# Mutating a minibinder against an LLM class flavin-dependent oxidoreductase

Target, from Actinomycetes: MRFSVLDRAARATGEGFPDVVGHARYVERLGFERFLVAEHHGVPGIPAGQPALLAAHVAAHTQRIRVGTGGIMVLNHAPFIVAEQIRLLETLYPGRTDIGLGSSLGFTAPIREALGSRPKERFEAHLGELLALLDGTPPTPQPADAPT

Starting binder, 93 residues: MTTSVTLPALAVDADGKLHASIYRMITFRSPADPSRRIRIYVLIGGDIEDLDEDLRARYAELNRRNGDILLRLAALIAERFPGSFAYAADDDD

Structure prediction before any mutation:
């Protein structure tokens, strides 16, 4: 059984970046097993768009709680980059990371264009590429006649 | 070895009410330590009424064991850090 908290990093009051580390430390003291950070782009009042980076920051300022993402929106990122983030988190914080994934896109069309978001229909293909990279299976080689 | 299972979770929403959440758990061996597992969680949408009978039974057991405790903890957290979500899942270790 795992009790977990997901922090959207939403502003409760005022301006500035929410106290995500204070939140994580508080739920750690309560005996929760996991603290996860979300990914949002262009949502009023929610400034956090880089959950893997924020998760590393939280892990560095906590002791035992498992830290991770709830979740990385895979359609907004290259699968290779996400695989590198997951591997780095496990390397830096062995046995302390949990990775949640999702299929949400940027909030508005200009945000989706800026992110290079893939269409929602590509979710299973994108996830499959990520899982292959994590499983240690190399990417399918390009045909020999493809430009390099 | 890679495995994939679908599991329910017990979640507390912004209104302080319990809901079912469905996720897919995918497990790999850690490249950094082959004795460890990396778990990937993929959130799947859906209503409790649309879950198959096995998933509904698992959710009902999660709720029976943990519902009151999770609601109390979520309320305690919300006094200091409003807008967070709390949830419970029974995943194999």
């Amino acid at each position: 059984m795992r009790f977990s908290v997901l922090d959207r990093a939403a502003r409760a009051t005022g301006e500035g970046f929410p106290d995500v580390v204070g939140h994580a430390r508080y739920v750690e003291r309560l005996g929760f097993e996991r603290f996860l950070v979300a990914e949002h782009h262009g949502v009023p009042g929610i400034p956090a768009g880089q959950p893997a980076l924020l998760a590393a920051h939280v892990a560095a300022h906590t002791q035992r709680i498992r830290v991770g993402t709830g979740g990385i929106m895979v359609l907004n990122h290259a699968p290779f980059i996400v695989a590198e983030q997951i591997r780095l988190l496990e390397t830096l914080y062995p046995g302390r990371t949990d990775i949640g994934l999702g299929s949400s896109l940027g909030f508005t069309a200009p945000i989706r264009e800026a992110l290079g978001s893939r269409p929602k229909e590509r979710f299973e293909a994108h996830l499959g590429e990520l899982l292959a990279l994590l499983d240690g299976t190399p990417p399918t080689p390009q045909p020999a006649d493809a430009p390099t | 070895m890679t495995t994939s299972v679908t599991l329910p979770a017990l979640a507390v929403d912004a209104d302080g009410k319990l809901h079912a959440s469905i996720y897919r758990m995918i497990t790999f061996r850690s490249p950094a330590d082959p004795s460890r597992r990396i778990r990937i969680y993929v959130l799947i949408g859906g209503d409790i009424e649309d879950l198959d009978e096995d998933l509904r039974a698992r959710y009902a057991e999660l709720n029976r064991r943990n519902g009151d405790i999770l609601l109390r903890l979520a309320a305690l957290i919300a006094e200091r850090f409003p807008g967070s979500f709390a949830y419970a899942a029974d995943d194999d270790d």

The site had two main parts. Binder strand 3 paired with the target backbone at Ile99 and Leu101, near target Phe123, Leu127, Leu131 and Leu134. Binder strand 4 paired with target Ser4 and Leu6, while binder helix 1 and the following loop covered target Phe3, Phe32 and the helix from Gly22 to Leu30.

All structures and binding outcomes here were computed, not measured. Mutated residues belong to the binder, and their contact partners to the target.

## 1. F81L, A86K, D91Q

Phe81, in the loop after helix 1, lay against target Gly22, His23 and Tyr26. Ala86 in strand 4 grazed Ser4 and Val5, and loop residue Asp91 formed salt bridges with Arg2 and Arg34.

Predicted binding after these mutations was far weaker, so the starting design remained the running best. The complex could not be modelled reliably. Losing an aromatic ring, losing salt bridges and crowding in a lysine were all possible causes.

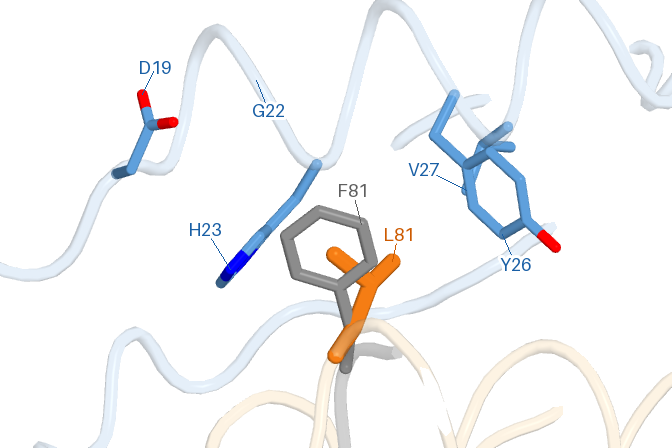
F81L with target Gly22, His23 and Tyr26; close-ups show old side chains in gray, new ones in orange and target residues in blue. In every panel, a dashed line is a polar contact in that particular model; the text counts only contacts that most of the models share.

## 2. I40F, A86H, D93Y

Ile40 in strand 3 contacted target Ile99, Leu101 and Leu134. Ala86 skimmed Ser4 and Val5, and the terminal Asp93 brushed Arg2.

Together, these mutations left predicted binding about unchanged and were not kept. Phe40 additionally reached Ile86 and Leu131, His86 rested on Val5, and Tyr93 found no lasting partner. The hydrophobic patch apparently had room for a ring, though binder Leu76 and Tyr87 lost contacts elsewhere.

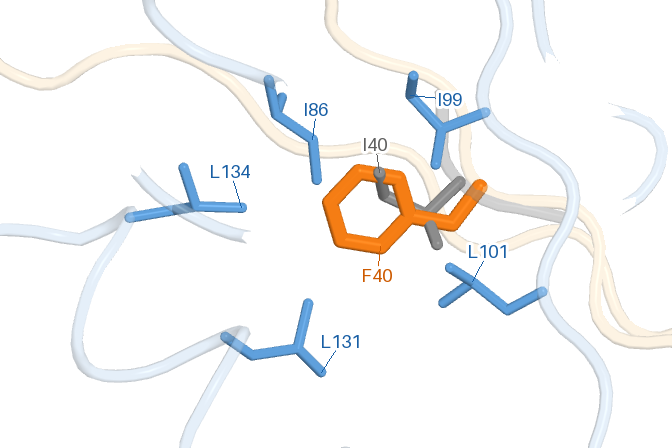
I40F with target Ile86, Ile99, Leu101, Leu131 and Leu134.

## 3. F28Y, V42I

Phe28 in strand 2 sat against target Leu131 and Leu134, and Val42 in strand 3 against Phe123 and Leu127.

Modelled affinity stood roughly level with the running best, which stayed in place. Tyr28 hydrogen-bonded to the Leu134 backbone and touched Asp135 but left Leu131, perhaps an even trade. Ile42 kept the same partners as valine.

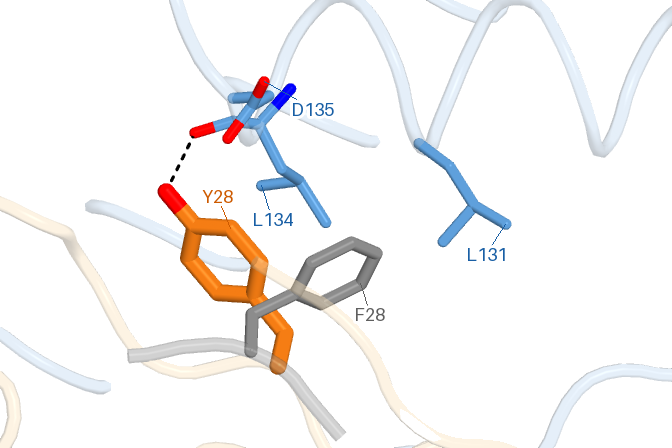
F28Y with target Leu131, Leu134 and Asp135.

## 4. I77Y, F81V, D91E

Ile77 in helix 1 nestled against target Val27, Leu30 and Phe32. Phe81 covered Gly22, His23 and Tyr26, and Asp91 paired with Arg2 and Arg34.

With this variant, binding was expected to fall sharply, and it was dropped. Glu91 preserved both salt bridges, which pointed toward the other mutations. Tyr77 retained Val27 but traded Leu30 and Phe32 for Val5, His23 and Tyr26, while Val81 reached only His23. Coverage of the target helix had probably suffered.

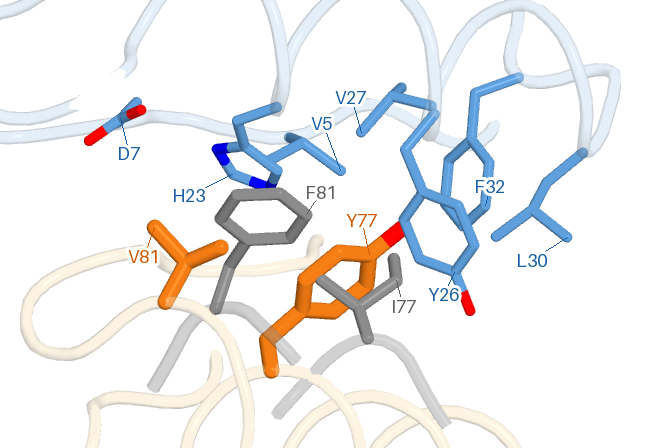
I77Y and F81V with target Val5, His23, Tyr26, Val27, Leu30 and Phe32.

## 5. Y41H, L43T, Y87E

Tyr41 and Leu43 made strand 3's backbone hydrogen bonds to target Ile99 and Leu101, and Tyr41 also touched Asp98 and hydrogen-bonded to Arg34. Tyr87 in strand 4 paired with Ser4 and contacted Leu36.

Computed binding was much weaker, and the variant was discarded. No trustworthy arrangement of the complex emerged. Smaller, more polar side chains may have undermined both pairing strands, especially with a charge placed near Leu36.

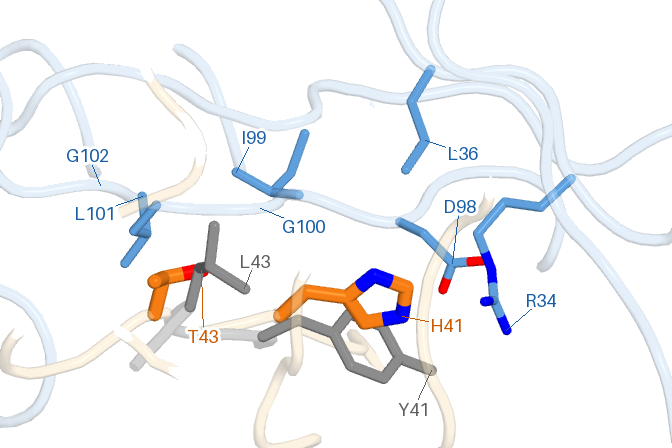
Y41H and L43T with target Arg34, Asp98, Ile99 and Leu101.

## 6. I69Y, L76F, F81H

In helix 1, Ile69 touched target Phe3 and Leu76 touched Leu30. Phe81 spanned Gly22, His23 and Tyr26.

This combination badly hurt predicted binding and was set aside. Tyr69 stayed on Phe3, Phe76 shifted to Tyr26, and His81 held only His23. Every variant so far that altered Phe81 had fared very poorly, suggesting a need for a large, mostly nonpolar ring, although other mutations always came along.

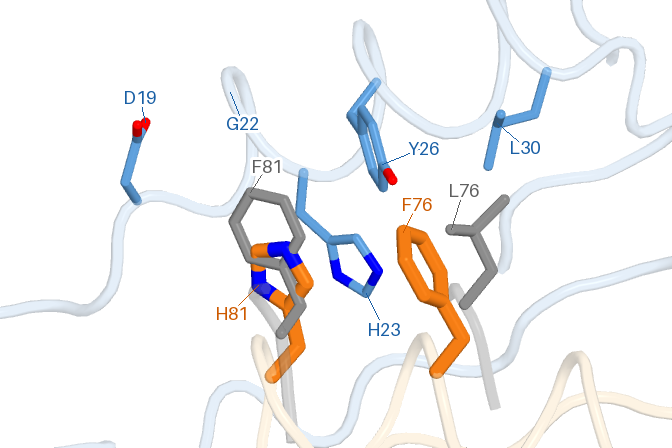
F81H and L76F with target Gly22, His23, Tyr26 and Leu30.

## 7. F85Q, Y87F

Both positions lay in strand 4. Phe85 paired with the target Leu6 backbone and contacted Leu6 and Arg8. Tyr87 paired with Ser4 and leaned on Leu36.

Predicted affinity rose above that of the running best, and both mutations were carried forward. Gln85 maintained the old contacts, while Phe87 added Val5. Binder Ser84 also gained a hydrogen bond to target His23. Removing the hydroxyl may have suited the nonpolar surroundings of Val5 and Leu36, but neither mutation was tested alone.

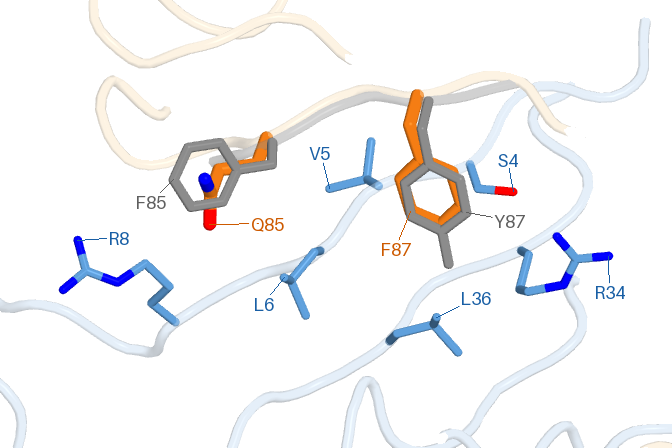
Y87F and F85Q with target Ser4, Val5, Leu6, Arg8 and Leu36.

## 8. R39E, L70I

Arg39 in strand 3 formed a salt bridge with target Asp98, despite lying near target Arg34 and Arg66. Leu70 in helix 1 rested on Phe3.

Binding was expected to drop steeply here, so neither mutation was retained. Glu39 gained a salt bridge to Arg2 but now sat near the like-charged Asp98. Ile70 hardly reached Phe3, and binder Ile77 lost target Tyr26, Val27 and Leu30. Charge repulsion, a displaced helix or both could have been responsible.

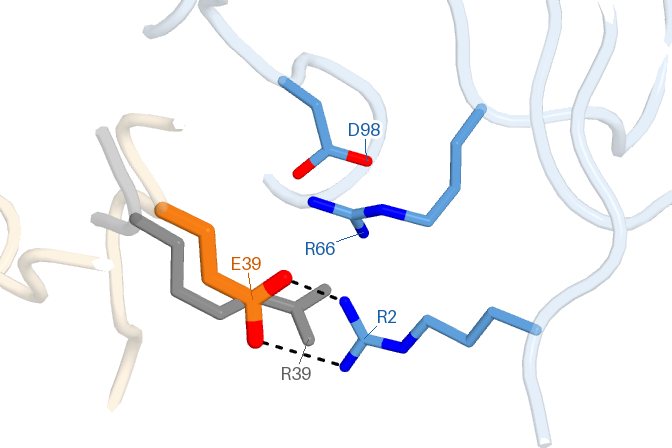
R39E with target Arg2, Arg66 and Asp98.

## 9. I77V, D92S

In the running best, Ile77 contacted target Tyr26, Val27, Leu30 and Phe32, and Asp92 in the tail lay against Arg2.

Predicted binding after this pair was about the same, and the running best stood. Val77 kept Val27 and Phe32, while Ser92 only skimmed Arg2. Binder Leu76 picked up target Leu30, possibly compensating for valine's shorter reach.

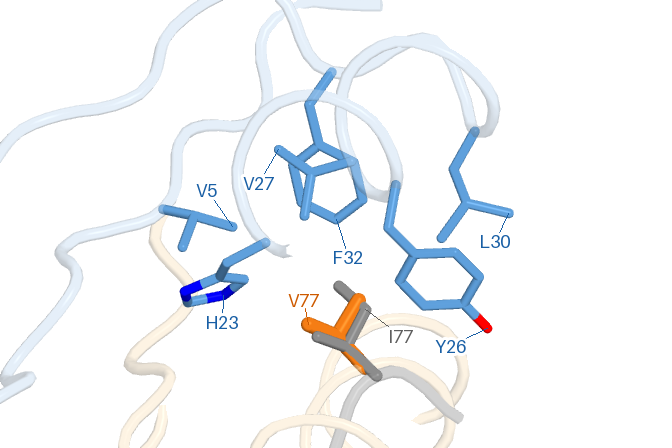
I77V with target Tyr26, Val27, Leu30 and Phe32.

## 10. V42I, I77W

Val42 touched target Phe123 and Leu127, while Ile77 sat among Tyr26, Val27, Leu30 and Phe32.

These mutations hurt modelled binding and were not adopted. Ile42 added Leu101. Trp77 gained Val5 and a hydrogen bond to His23 but lost Val27 and Leu30, and binder Arg24 lost its salt bridge to target Glu124. V42I had been tolerated in variant 3, so tryptophan's bulk was the likelier problem.

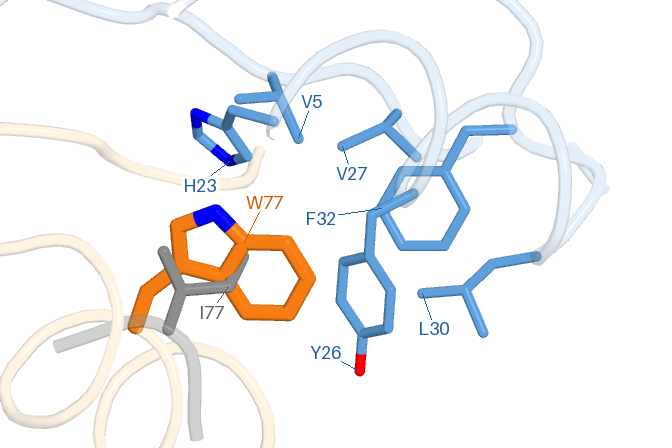
I77W, with the old binder superimposed on the new pose, beside target Val5, His23, Tyr26, Val27, Leu30 and Phe32.

## 11. F28M, L76E, A89L

Phe28 now contacted only target Leu134. Leu76 was at the fringe of Tyr26 and Leu30, and Ala89 in strand 4 grazed Arg2.

Computed affinity exceeded that of the running best, so all three mutations were kept. Met28 touched Leu134 and Asp135, while Glu76 and Leu89 made only glancing contact with Tyr26 and Arg34, respectively. Binder Pro31 gained target Leu134, and binder Ala32 gained Glu90 and Thr91. Flexible methionine may have let that loop settle closer, though its contribution was not isolated.

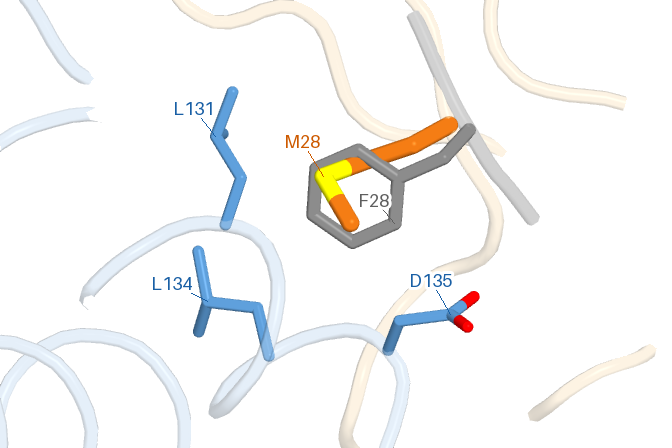
F28M with target Leu131, Leu134 and Asp135.

## 12. L70T, S84T

Leu70 lay against target Phe3, and Ser84 in strand 4 hydrogen-bonded to His23.

With this pair, binding was expected to decrease, and the running best was unchanged. Thr84 touched His23 without the hydrogen bond. Thr70 nearly lost Phe3, and binder Ile77 slipped off target Tyr26 and Leu30. As with L70I, a β-branched side chain may have disturbed the seating of helix 1.

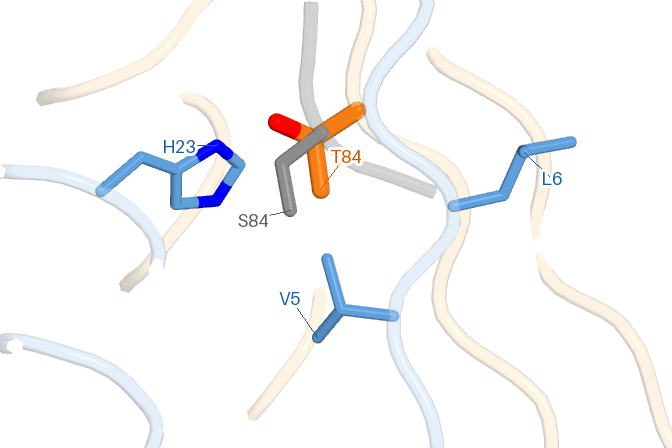
S84T with target Val5, Leu6 and His23.

## 13. I77V, S84T

Ile77 contacted target Tyr26, Val27, Leu30 and Phe32, and Ser84 had its hydrogen bond to His23.

Predicted binding was essentially the same, and the pair was not carried forward. Val77 lost only Leu30, while Thr84 exchanged the hydrogen bond for contact with Val5. That bond therefore seemed dispensable, making L70T the stronger suspect in variant 12.

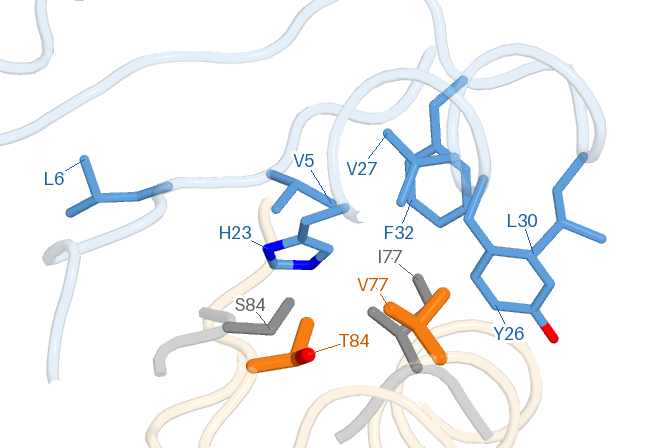
I77V and S84T with target Val5, His23, Tyr26, Val27, Leu30 and Phe32.

## 14. V5T, L70T, R80L

Binder Val5 in strand 1 had no persistent target contact. In helix 1, Leu70 met target Phe3 and Arg80 met Tyr26.

This set weakened predicted binding and was dropped. Thr5 stayed clear of the interface and Leu80 retained Tyr26. Thr70 again scarcely reached Phe3, and binder Ile77 lost target Tyr26, Val27 and Leu30. The recurring pattern suggested that Leu70 helped position the helix.

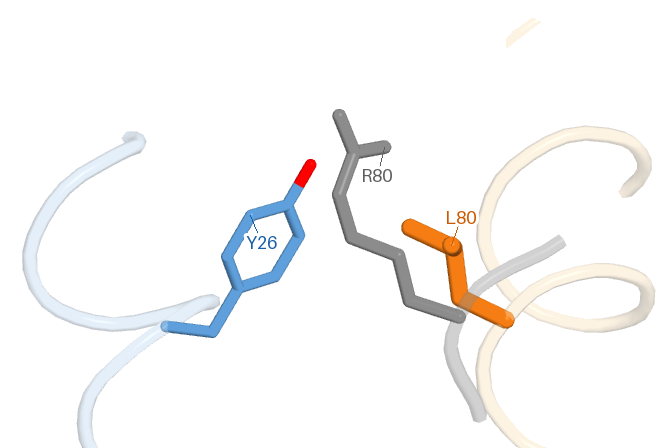
R80L with target Tyr26.

## 15. F81Y, P82Q

Phe81 covered target Gly22, His23 and Tyr26, and its loop neighbour Pro82 touched Ala12.

Modelled affinity was about level with the running best, which was retained. Tyr81 preserved all three contacts and added a hydrogen bond to the Gly22 backbone, while Gln82 only brushed Ala10 and Ala12. Unlike leucine, valine or histidine, tyrosine kept the six-membered ring, probably explaining why it was tolerated.

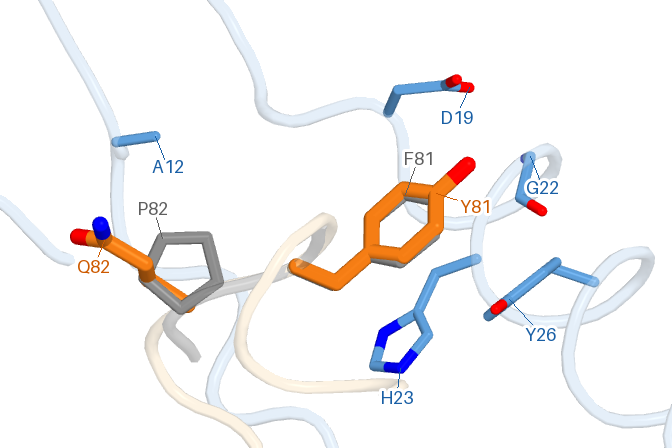
F81Y and P82Q with target Ala12, Gly22, His23 and Tyr26.

## 16. I69E, G83S

Ile69 touched target Phe3, and loop residue Gly83 made a backbone hydrogen bond with Arg8.

Binding was expected to stay roughly level, so the variant was not adopted. Glu69 still contacted Phe3, presumably through its methylene groups. Ser83 replaced the Arg8 bond with one to Asp7 and touched Ala10, apparently a comparable arrangement.

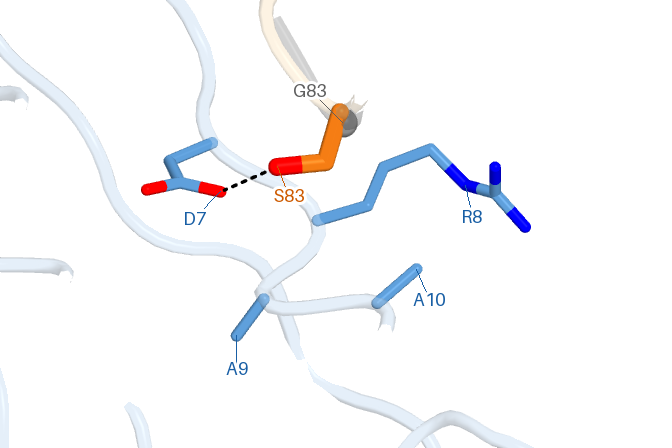
G83S with target Asp7, Arg8 and Ala10.

## The final design and what the target wants

The overall best was variant 11, carrying F28M, L76E, F85Q, Y87F and A89L. It was predicted to bind better than the starting design, with a confidently modelled interface.

Final binder: MTTSVTLPALAVDADGKLHASIYRMITMRSPADPSRRIRIYVLIGGDIEDLDEDLRARYAELNRRNGDILLRLAAEIAERFPGSQAFALDDDD

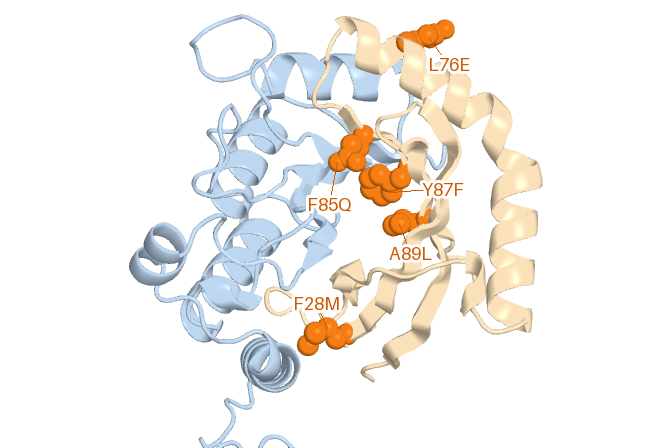
The final complex, with the target in pale blue, the binder in pale orange and side chains that differ from the start as orange spheres.

The predictions favored two paired strands: binder Tyr41 and Leu43 along target Ile99 and Leu101, and binder Gln85 and Phe87 along target Leu6 and Ser4. Hydrophobic residues suited binder positions 40 and 42, facing target Leu101 and Phe123. The preferred combinations included Phe87 near target Val5 and Leu36, and Met28 beside target Leu134.

Around the target's Gly22 to Leu30 helix, the models favored phenylalanine or tyrosine at binder position 81 and isoleucine or valine at 77, supported by binder Leu70 on target Phe3. Binder positions 69 and 76 accepted glutamate, and an acidic residue at 91 complemented target Arg34.

The predictions argued against smaller residues at binder position 81, bulky aromatics at 77, β-branched residues at 70, charge reversal at 39, and making 41, 43 and 87 more polar together. Each of these lessons was inferred from variants carrying several mutations.